# Shaping a minibinder for ribosomal RNA large subunit methyltransferase H

The target is ribosomal RNA large subunit methyltransferase H from an FCB group bacterium, an enzyme that methylates ribosomal RNA. The site spans helices and loops from both ends of its chain and mixes hydrophobic, polar and charged side chains.

Target sequence: MLLCVLQINLILVGKTTSLNIKAEMDQYMKRLSRYVSFSVHVISSTKKITDPEKQKSIESNAINKQIKKEDYVILLDERGQSFSSVDFAAYIEKLQMQSRKKVVFIIGGAFGVGTEIFQRADSIVALSKMTFSHQMVRLFFVEQLYRAYTIINQESYHHE

Starting binder, 69 residues: MNEIEERIKELVKEADELLKEYPGYRSFKRIFKRIAEDGEFTEEDIEDLKHILAWIKEQGEEEKKYFNR

The two are predicted to dock like this:
Amino acid sequence: MLLCVLQINLILVGKTTSLNIKAEMDQYMKRLSRYVSFSVHVISSTKKITDPEKQKSIESNAINKQIKKEDYVILLDERGQSFSSVDFAAYIEKLQMQSRKKVVFIIGGAFGVGTEIFQRADSIVALSKMTFSHQMVRLFFVEQLYRAYTIINQESYHHE
Amino acid sequence: MNEIEERIKELVKEADELLKEYPGYRSFKRIFKRIAEDGEFTEEDIEDLKHILAWIKEQGEEEKKYFNR
Repeated sequence: MLLCVLQINLILVGKTTSLNIKAEMDQYMKRLSRYVSFSVHVISSTKKITDPEKQKSIESNAINKQIKKEDYVILLDERGQSFSSVDFAAYIEKLQMQSRKKVVFIIGGAFGVGTEIFQRADSIVALSKMTFSHQMVRLFFVEQLYRAYTIINQESYHHE
Repeated sequence: MNEIEERIKELVKEADELLKEYPGYRSFKRIFKRIAEDGEFTEEDIEDLKHILAWIKEQGEEEKKYFNR
């Protein structure tokens, strides 16, 4: 039985609508459970709001309510620091060695996040230099997190 | 035959060849298949596939260096 030192929460805006992407994400989350306490929290979509700034504000307020002052907050945004898979593993390991209890990753909605989330974030990370679709980036993150833990623990990547 | 559909089929074949060289990323074969099956084919799907292929090549080479140190 592995002792999980770090809790990781992923905050998403809107449901993962692709059933195939959702199924793949669930497989990676199941594999992740051996290494880390990982959970996903979904913020309701505000698609009925036509003003992008108002939609961002409402979504950002909902995100902010899920974040505690002591949480280490990482915003996933293409403007952030870019990581290879190896460097991302080192980054995650560093967070664990810093005795952090909870890390919160945020993927914003269609218009991104409001300024308050940028200001709250302790770090801004880009998993790739390339822009992915909103559905694909969710799967990509969970795959990259699993890959990072296999690297940290020097274990073989489970492809099934 | 839809031109986008043909492009996706070509990219999936490219992915199969690429994954032979970078076996650490074999699980992405299932992901590529899901994109191709996930409904109507779009230009966004093509861009996602192209980006994933480029990323796998970059990361696979980086991993070879790391584990062959």

Every structure and outcome here comes from computer prediction, and none is confirmed by experiment. Each candidate is built on the running best and compared with it.

## 1. Ile4 to Leu

Binder Ile4, in helix 1, has no steady contact with the target. How does predicted affinity change with Ile4 to Leu?

Predicted affinity rises, and this candidate becomes the running best. Leu4 also stays clear of the target, although binder Trp55 gains packing on target Met130. Any benefit is probably indirect.

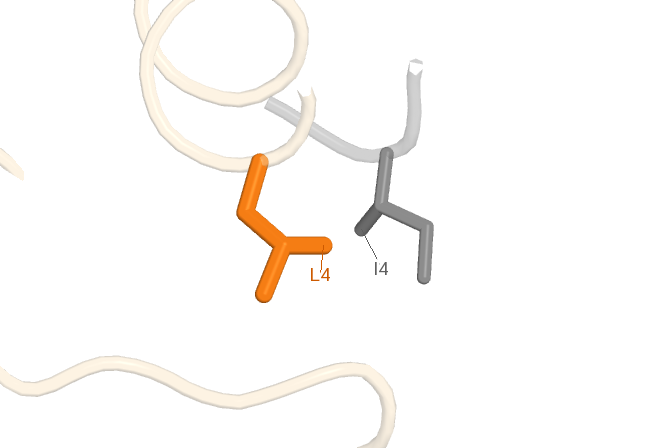
Ile4 to Leu, with no target residue close enough to draw; close-ups show old side chains in gray, new ones in orange and target residues in blue. In every panel, a dashed line is a polar contact in that particular model; the discussion ignores those that don't recur across predictions.

## 2. Phe28 to His and Glu44 to Gln

Binder Phe28, in helix 2, packs on target Glu143, and Glu44, in helix 3, on target Ser133. Suppose we swap in His28 and Gln44: is that a predicted upgrade?

No, a large predicted downgrade. Both keep their packing and His28 adds a hydrogen bond to Glu143, but binder Ser27 and Arg30 lose hydrogen bonds to target His159. Histidine may be too polar here, though the two replacements cannot be separated.

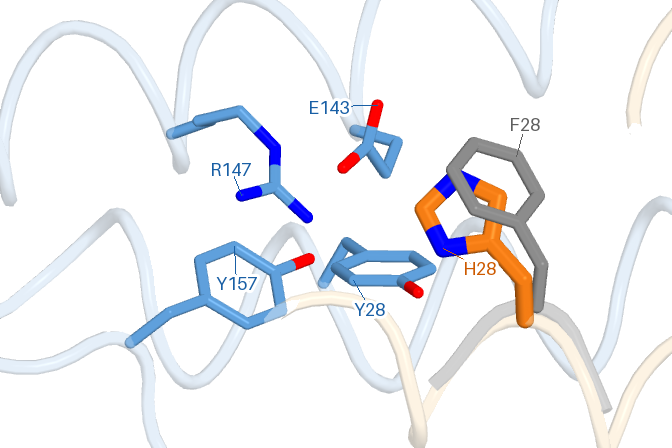
Phe28 to His, near target Tyr28, Glu143, Arg147 and Tyr157.

## 3. Arg34 to Leu

Binder Arg34, in helix 2, packs on target Asn20 and Glu24 and forms a salt bridge with the latter. True or false: Arg34 to Leu strengthens predicted binding?

False; predicted binding gets weaker. Leu34 keeps the packing, and its backbone hydrogen-bonds to Asn20, but an uncharged side chain cannot form the salt bridge. That loss is the likely cost.

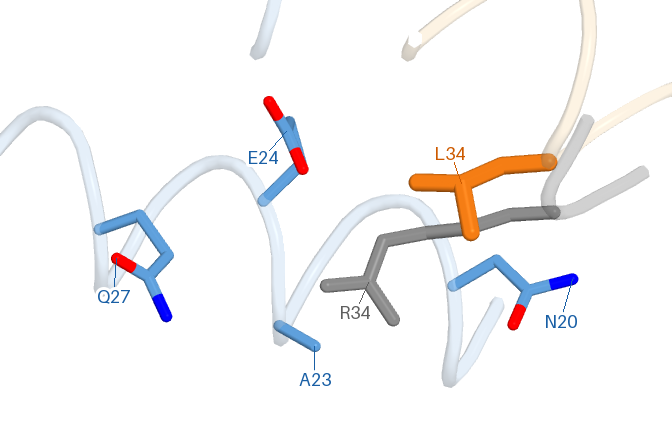
Arg34 to Leu, near target Asn20, Ala23, Glu24 and Gln27.

## 4. Ile52 to Thr

Binder Ile52, in helix 3, rests on target Phe132 and Met136. Does Ile52 to Thr enhance modelled binding?

No, it reduces modelled binding. Thr52 only grazes those residues, and several binder contacts with target His159 disappear. Smaller and more polar, threonine probably fills this hydrophobic patch poorly.

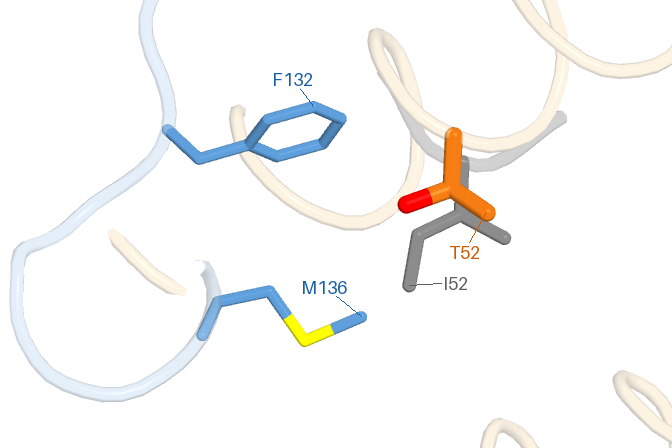
Ile52 to Thr, beside target Phe132 and Met136.

## 5. Tyr66 to Arg

Binder Tyr66, late in helix 3, lies against target Val86. What happens to predicted affinity with Tyr66 to Arg?

Predicted affinity rises sharply, making this the running best. Arg66 still lies against Val86, while distant contacts rearrange: binder Phe28, Arg34 and Ile35 gain packing on target Leu139, Ala23 and Asn20, respectively, and some others lapse. The binder may seat better overall, but the local contact does not explain the gain.

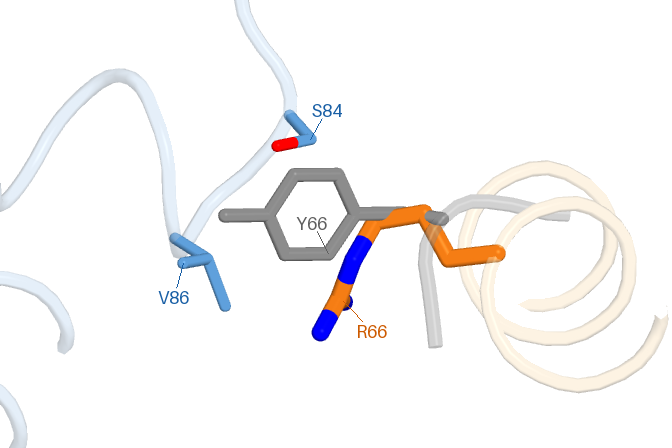
Tyr66 to Arg near target Ser84 and Val86, with the old binder laid onto the new pose.

## 6. Ser27 to Leu and Phe28 to Leu

In helix 2, binder Ser27 hydrogen-bonds to target Tyr28 and Tyr157, while binder Phe28 packs on target Leu139, Phe140 and Glu143. Would leucine at both positions be a predicted upgrade?

No, a severe predicted downgrade, with no reliable bound arrangement. Leucine offers neither serine's hydroxyl nor phenylalanine's broad ring, and this pair alone cannot tell us which matters.

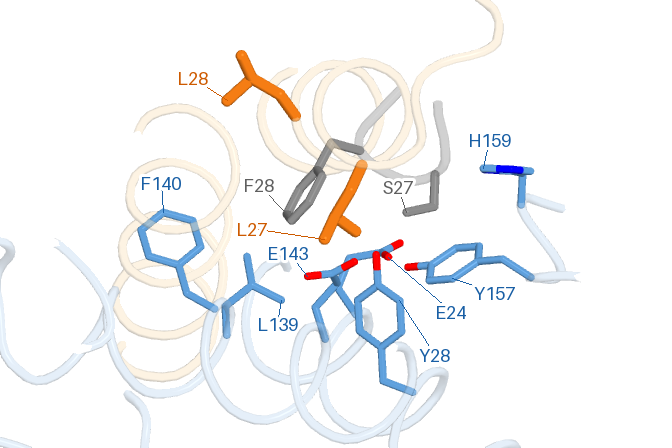
Ser27 to Leu and Phe28 to Leu, overlaid on the earlier pose near target Tyr28, Leu139, Phe140, Glu143 and Tyr157.

## 7. Tyr22 to Phe

Binder Tyr22, in the loop before helix 2, makes no lasting target contact. True or false: Tyr22 to Phe strengthens predicted binding?

False; predicted binding is essentially unchanged, so the running best stays. Phe22 is also off the interface, where the hydroxyl appears dispensable.

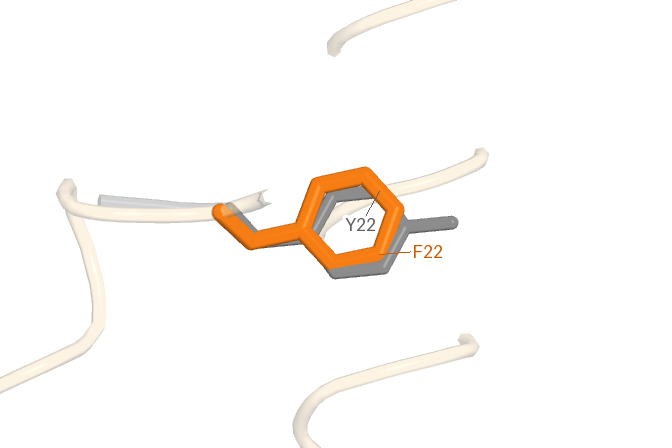
Tyr22 to Phe, with no target residue close enough to draw.

## 8. Ser27 to Leu

Besides hydrogen-bonding to target Tyr28 and Tyr157, binder Ser27 nestles against target His159. Does Ser27 to Leu alone enhance modelled binding?

No, it greatly reduces modelled binding, and the placement becomes uncertain. This replacement is thus enough to account for candidate 6. Leucine probably crowds a tight, polar spot while removing the side-chain hydrogen bonds.

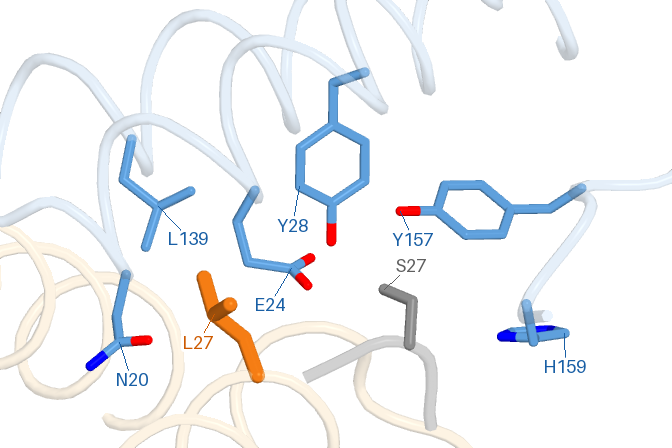
Ser27 to Leu, overlaid on the earlier pose near target Tyr28, Tyr157 and His159.

## 9. Gly24 to Ala

Binder Gly24, in the loop before helix 2, hydrogen-bonds through its backbone to target Arg147. How does predicted affinity respond to Gly24 to Ala?

Predicted affinity falls steeply, and no trustworthy complex emerges. Alanine has the same backbone bonding groups but less conformational freedom, which may matter in this particular sequence.

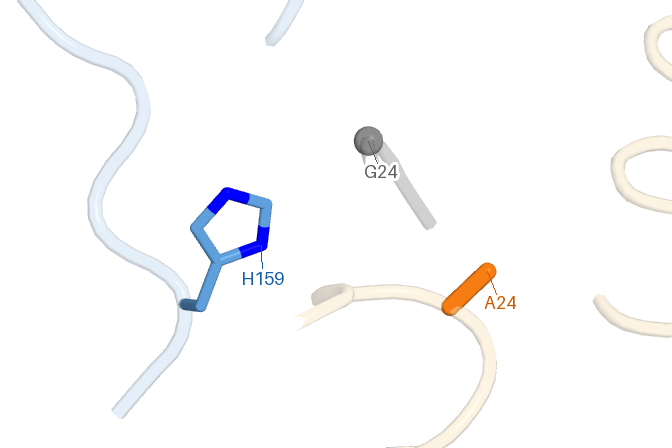
Gly24 to Ala, overlaid on the earlier pose near target His159.

## 10. Pro23 to Ser

Binder Pro23, in the same loop, only brushes target His159. Suppose we swap in serine: is that a predicted upgrade?

No, a large predicted downgrade that leaves the binder's position unresolved. So light a contact hardly explains this. Proline restricts the backbone and may hold the loop in shape.

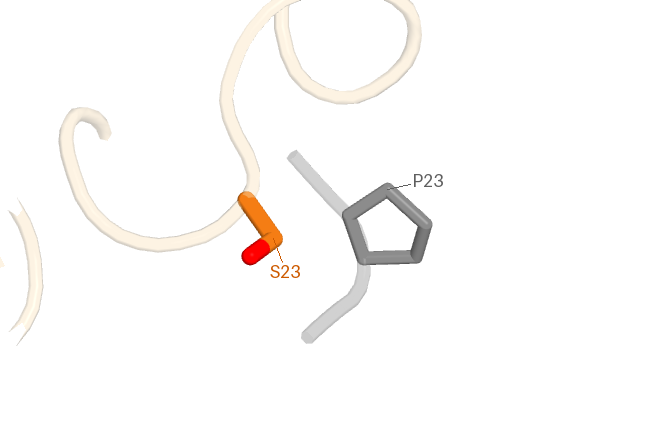
Pro23 to Ser, overlaid on the earlier pose, with no target residue close enough to draw.

## 11. Arg34 to Leu

Binder Arg34 now packs on target Ala23 and Glu24, retaining its salt bridge. True or false: with Arg66 present, Arg34 to Leu strengthens predicted binding?

False; predicted binding gets much weaker. Leu34 touches target Asn20 and Glu24, but the binder shifts, and its Ser27 loses the hydrogen bond to target Tyr28. New packing on target Met136 and Leu139 apparently cannot offset this and the missing salt bridge.

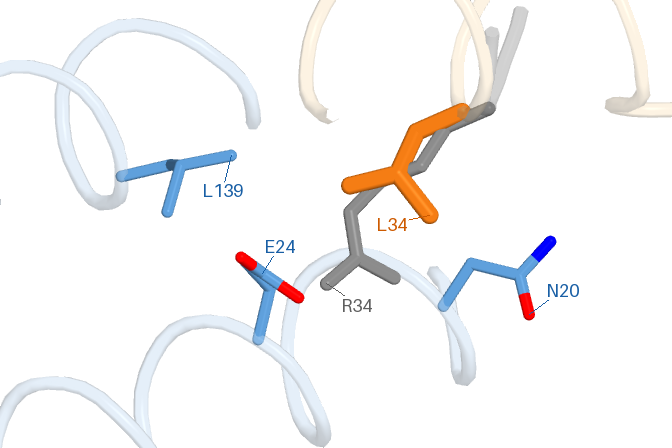
Arg34 to Leu near target Asn20, Glu24 and Leu139, with the old binder laid onto the new pose.

## 12. Glu58 to His

Binder Glu58, in helix 3, hydrogen-bonds to target Ser128 and the Lys129 backbone, and packs on Ser128 and Met130. Does Glu58 to His enhance modelled binding?

No, modelled binding is about the same, and the replacement is not kept. His58 retains only the Met130 packing, suggesting that those hydrogen bonds contribute little.

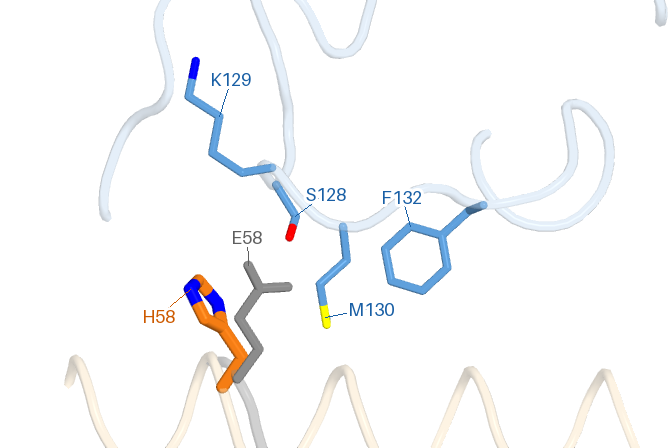
Glu58 to His, near target Ser128, Lys129, Met130 and Phe132.

## 13. Arg34 to Gly

Binder Arg34 leans on target Ala23 and pairs its charge with target Glu24. What does Arg34 to Gly do to predicted affinity?

Predicted affinity falls. Gly34 scarcely reaches target Asn20, and glycine tends to loosen helices. Like leucine, it removes the salt bridge, the likeliest shared cause.

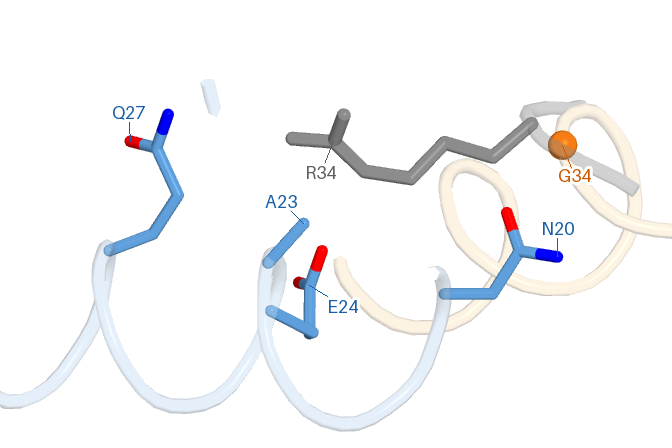
Arg34 to Gly, near target Asn20, Ala23, Glu24 and Gln27.

## 14. Gly24 to Ala and Ile52 to Val

Binder Gly24 bonds to target Arg147, and binder Ile52 now packs on target Met136 and Phe140. Would Ala24 with Val52 be a predicted upgrade?

No, a major predicted downgrade, without a dependable docking. Ala24 alone does as much to this running best, so the shorter valine cannot be judged here.

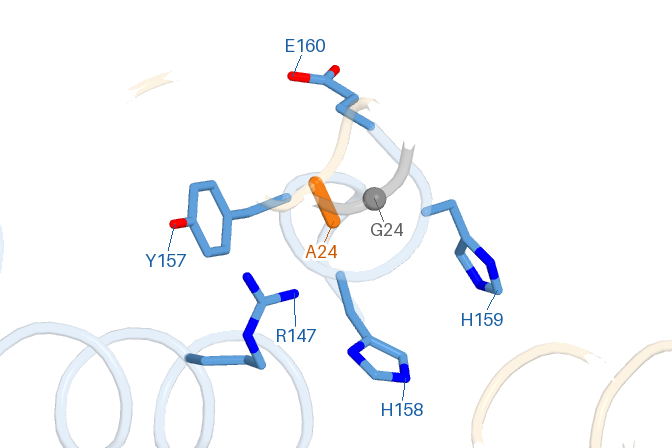
Gly24 to Ala, near target Arg147, Tyr157 and His159.

## 15. Gln59 to Glu

Binder Gln59, in helix 3, lightly touches target Ser85, Leu127 and Gln144. True or false: Gln59 to Glu strengthens predicted binding?

False; predicted binding hardly moves, and Gln59 stays. Glu59 hydrogen-bonds to target Ser85 and packs on Ser84, but helix 2 loses some contacts as it gains others. The changes may cancel.

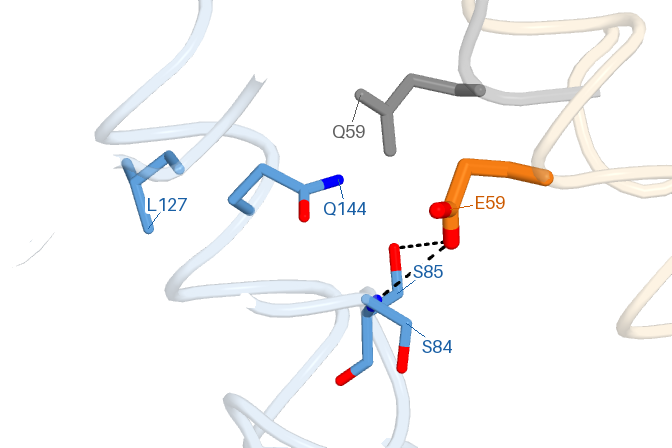
Gln59 to Glu, near target Ser84, Ser85, Leu127 and Gln144.

## 16. Phe28 to Arg and Arg66 to Asp

Binder Phe28 covers target Leu139, Phe140 and Glu143, while binder Arg66 touches target Val86. Does Phe28 to Arg with Arg66 to Asp enhance modelled binding?

No, it sharply reduces modelled binding, and no convincing placement is found. Arg28 brings charge to a largely hydrophobic patch, while Asp66 shortens a side chain and reverses its charge. Either could be responsible.

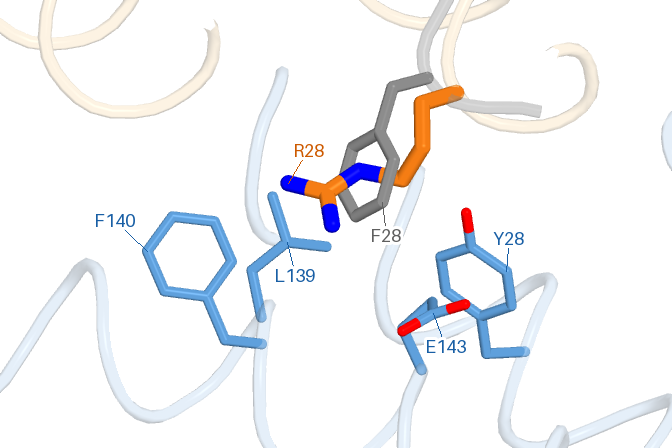
Phe28 to Arg, overlaid on the earlier pose near target Tyr28, Leu139, Phe140 and Glu143.

## 17. Tyr25 to Gln and Asp38 to Gln

In the loops flanking helix 2, binder Tyr25 packs on target Arg147 and binder Asp38 skims target Asn20. How does predicted affinity change with glutamine at both?

Predicted affinity rises, and the pair joins the running best. Gln25 only grazes target Arg147 and His159, Gln38 hydrogen-bonds to Asn20, and binder Glu63 regains a salt bridge with Arg147. Longer reach at 38 or more room around Arg147 may help, but neither replacement is tested alone.

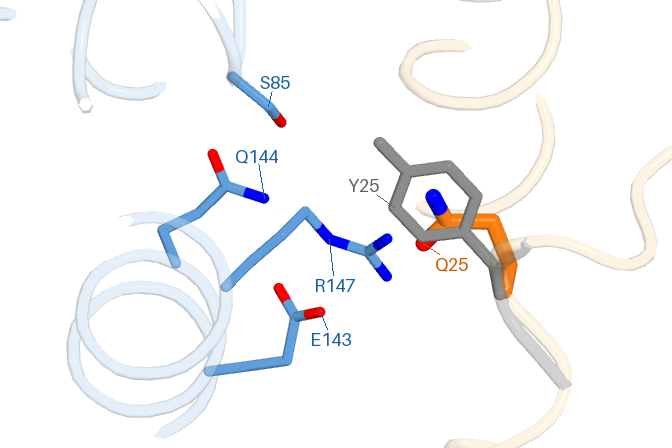
Tyr25 to Gln, near target Ser85, Glu143, Gln144 and Arg147.

## 18. Gly24 to Ala

Binder Gly24, now beside Gln25, still bonds to target Arg147. Suppose we swap in alanine here: is that a predicted upgrade?

No, the prediction is more of a wash, and Gly24 stays. Ala24 preserves the backbone hydrogen bond, though binder Glu63 loses its salt bridge. Set against candidate 9, this suggests that tolerance for alanine depends on the surrounding sequence, perhaps position 25.

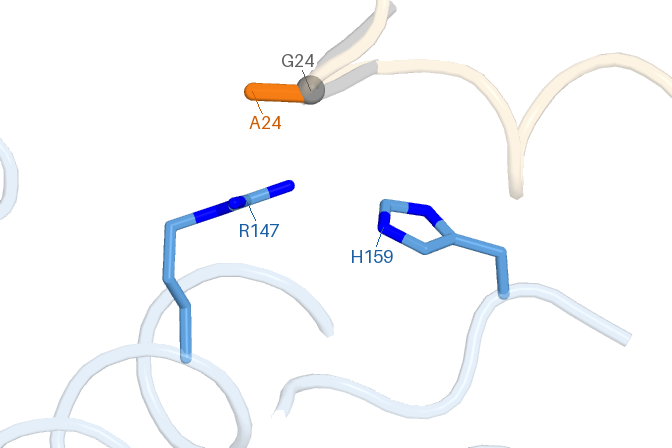
Gly24 to Ala, near target Arg147 and His159.

## 19. Ser27 to Leu and Ile52 to Val

Binder Ser27 hydrogen-bonds to target Tyr28 and Tyr157, and binder Ile52 sits on target Met136 and Phe140. True or false: Leu27 with Val52 strengthens predicted binding?

False; predicted binding gets far weaker. The binder shifts: Leu27 packs on target Arg31, Tyr157 and His158 without serine's hydrogen bonds, and Val52 just reaches target Phe132. Candidate 8 makes Leu27 the main suspect, though valine may contribute.

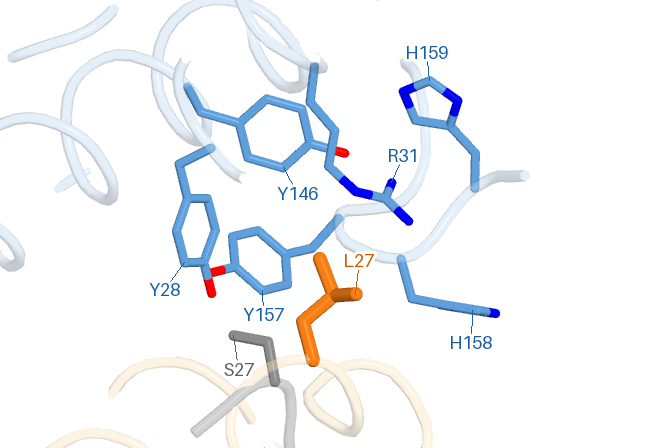
Ser27 to Leu, near target Tyr28, Arg31, Tyr157 and His159.

## What this target wants from a binder

The overall best is candidate 17, carrying Ile4 to Leu, Tyr66 to Arg, Tyr25 to Gln and Asp38 to Gln. Its interface is confidently modelled, and its predicted binding is far better than the starting binder's.

Final binder: MNELEERIKELVKEADELLKEYPGQRSFKRIFKRIAEQGEFTEEDIEDLKHILAWIKEQGEEEKKRFNR

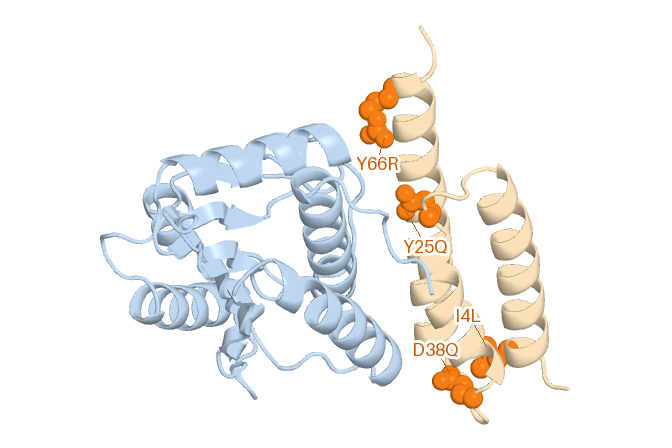
The final complex, with the target in pale blue, the binder in pale orange and side chains that differ from the start as orange spheres.

In helix 2, the predictions favor a small hydrogen-bonding serine at 27 for target Tyr28 and Tyr157, and a positively charged arginine at 34 for target Glu24. Aromatic Phe28 appears to suit target Leu139 and Phe140, although it is only ever replaced alongside another residue.

In helix 3, they favor a full-sized hydrophobic isoleucine at 52 against target Met136 and Phe140, and arginine over tyrosine at 66. Binder Trp55 packs broadly on target Leu127, Phe132 and Phe140, and binder Arg30 and Glu63 form salt bridges with target Glu24 and Arg147, but these three go untested.

In the binder's loops, the predictions favor Pro23, glycine as the safer choice at 24, and the glutamine pair at 25 and 38. Away from the interface they prefer Leu4, while positions 22, 58 and 59 tolerate the replacements tried. They argue against hydrophobic bulk at 27, losing the charge at 34 and a small polar residue at 52, and they suggest that an added hydrogen bond need not improve a design.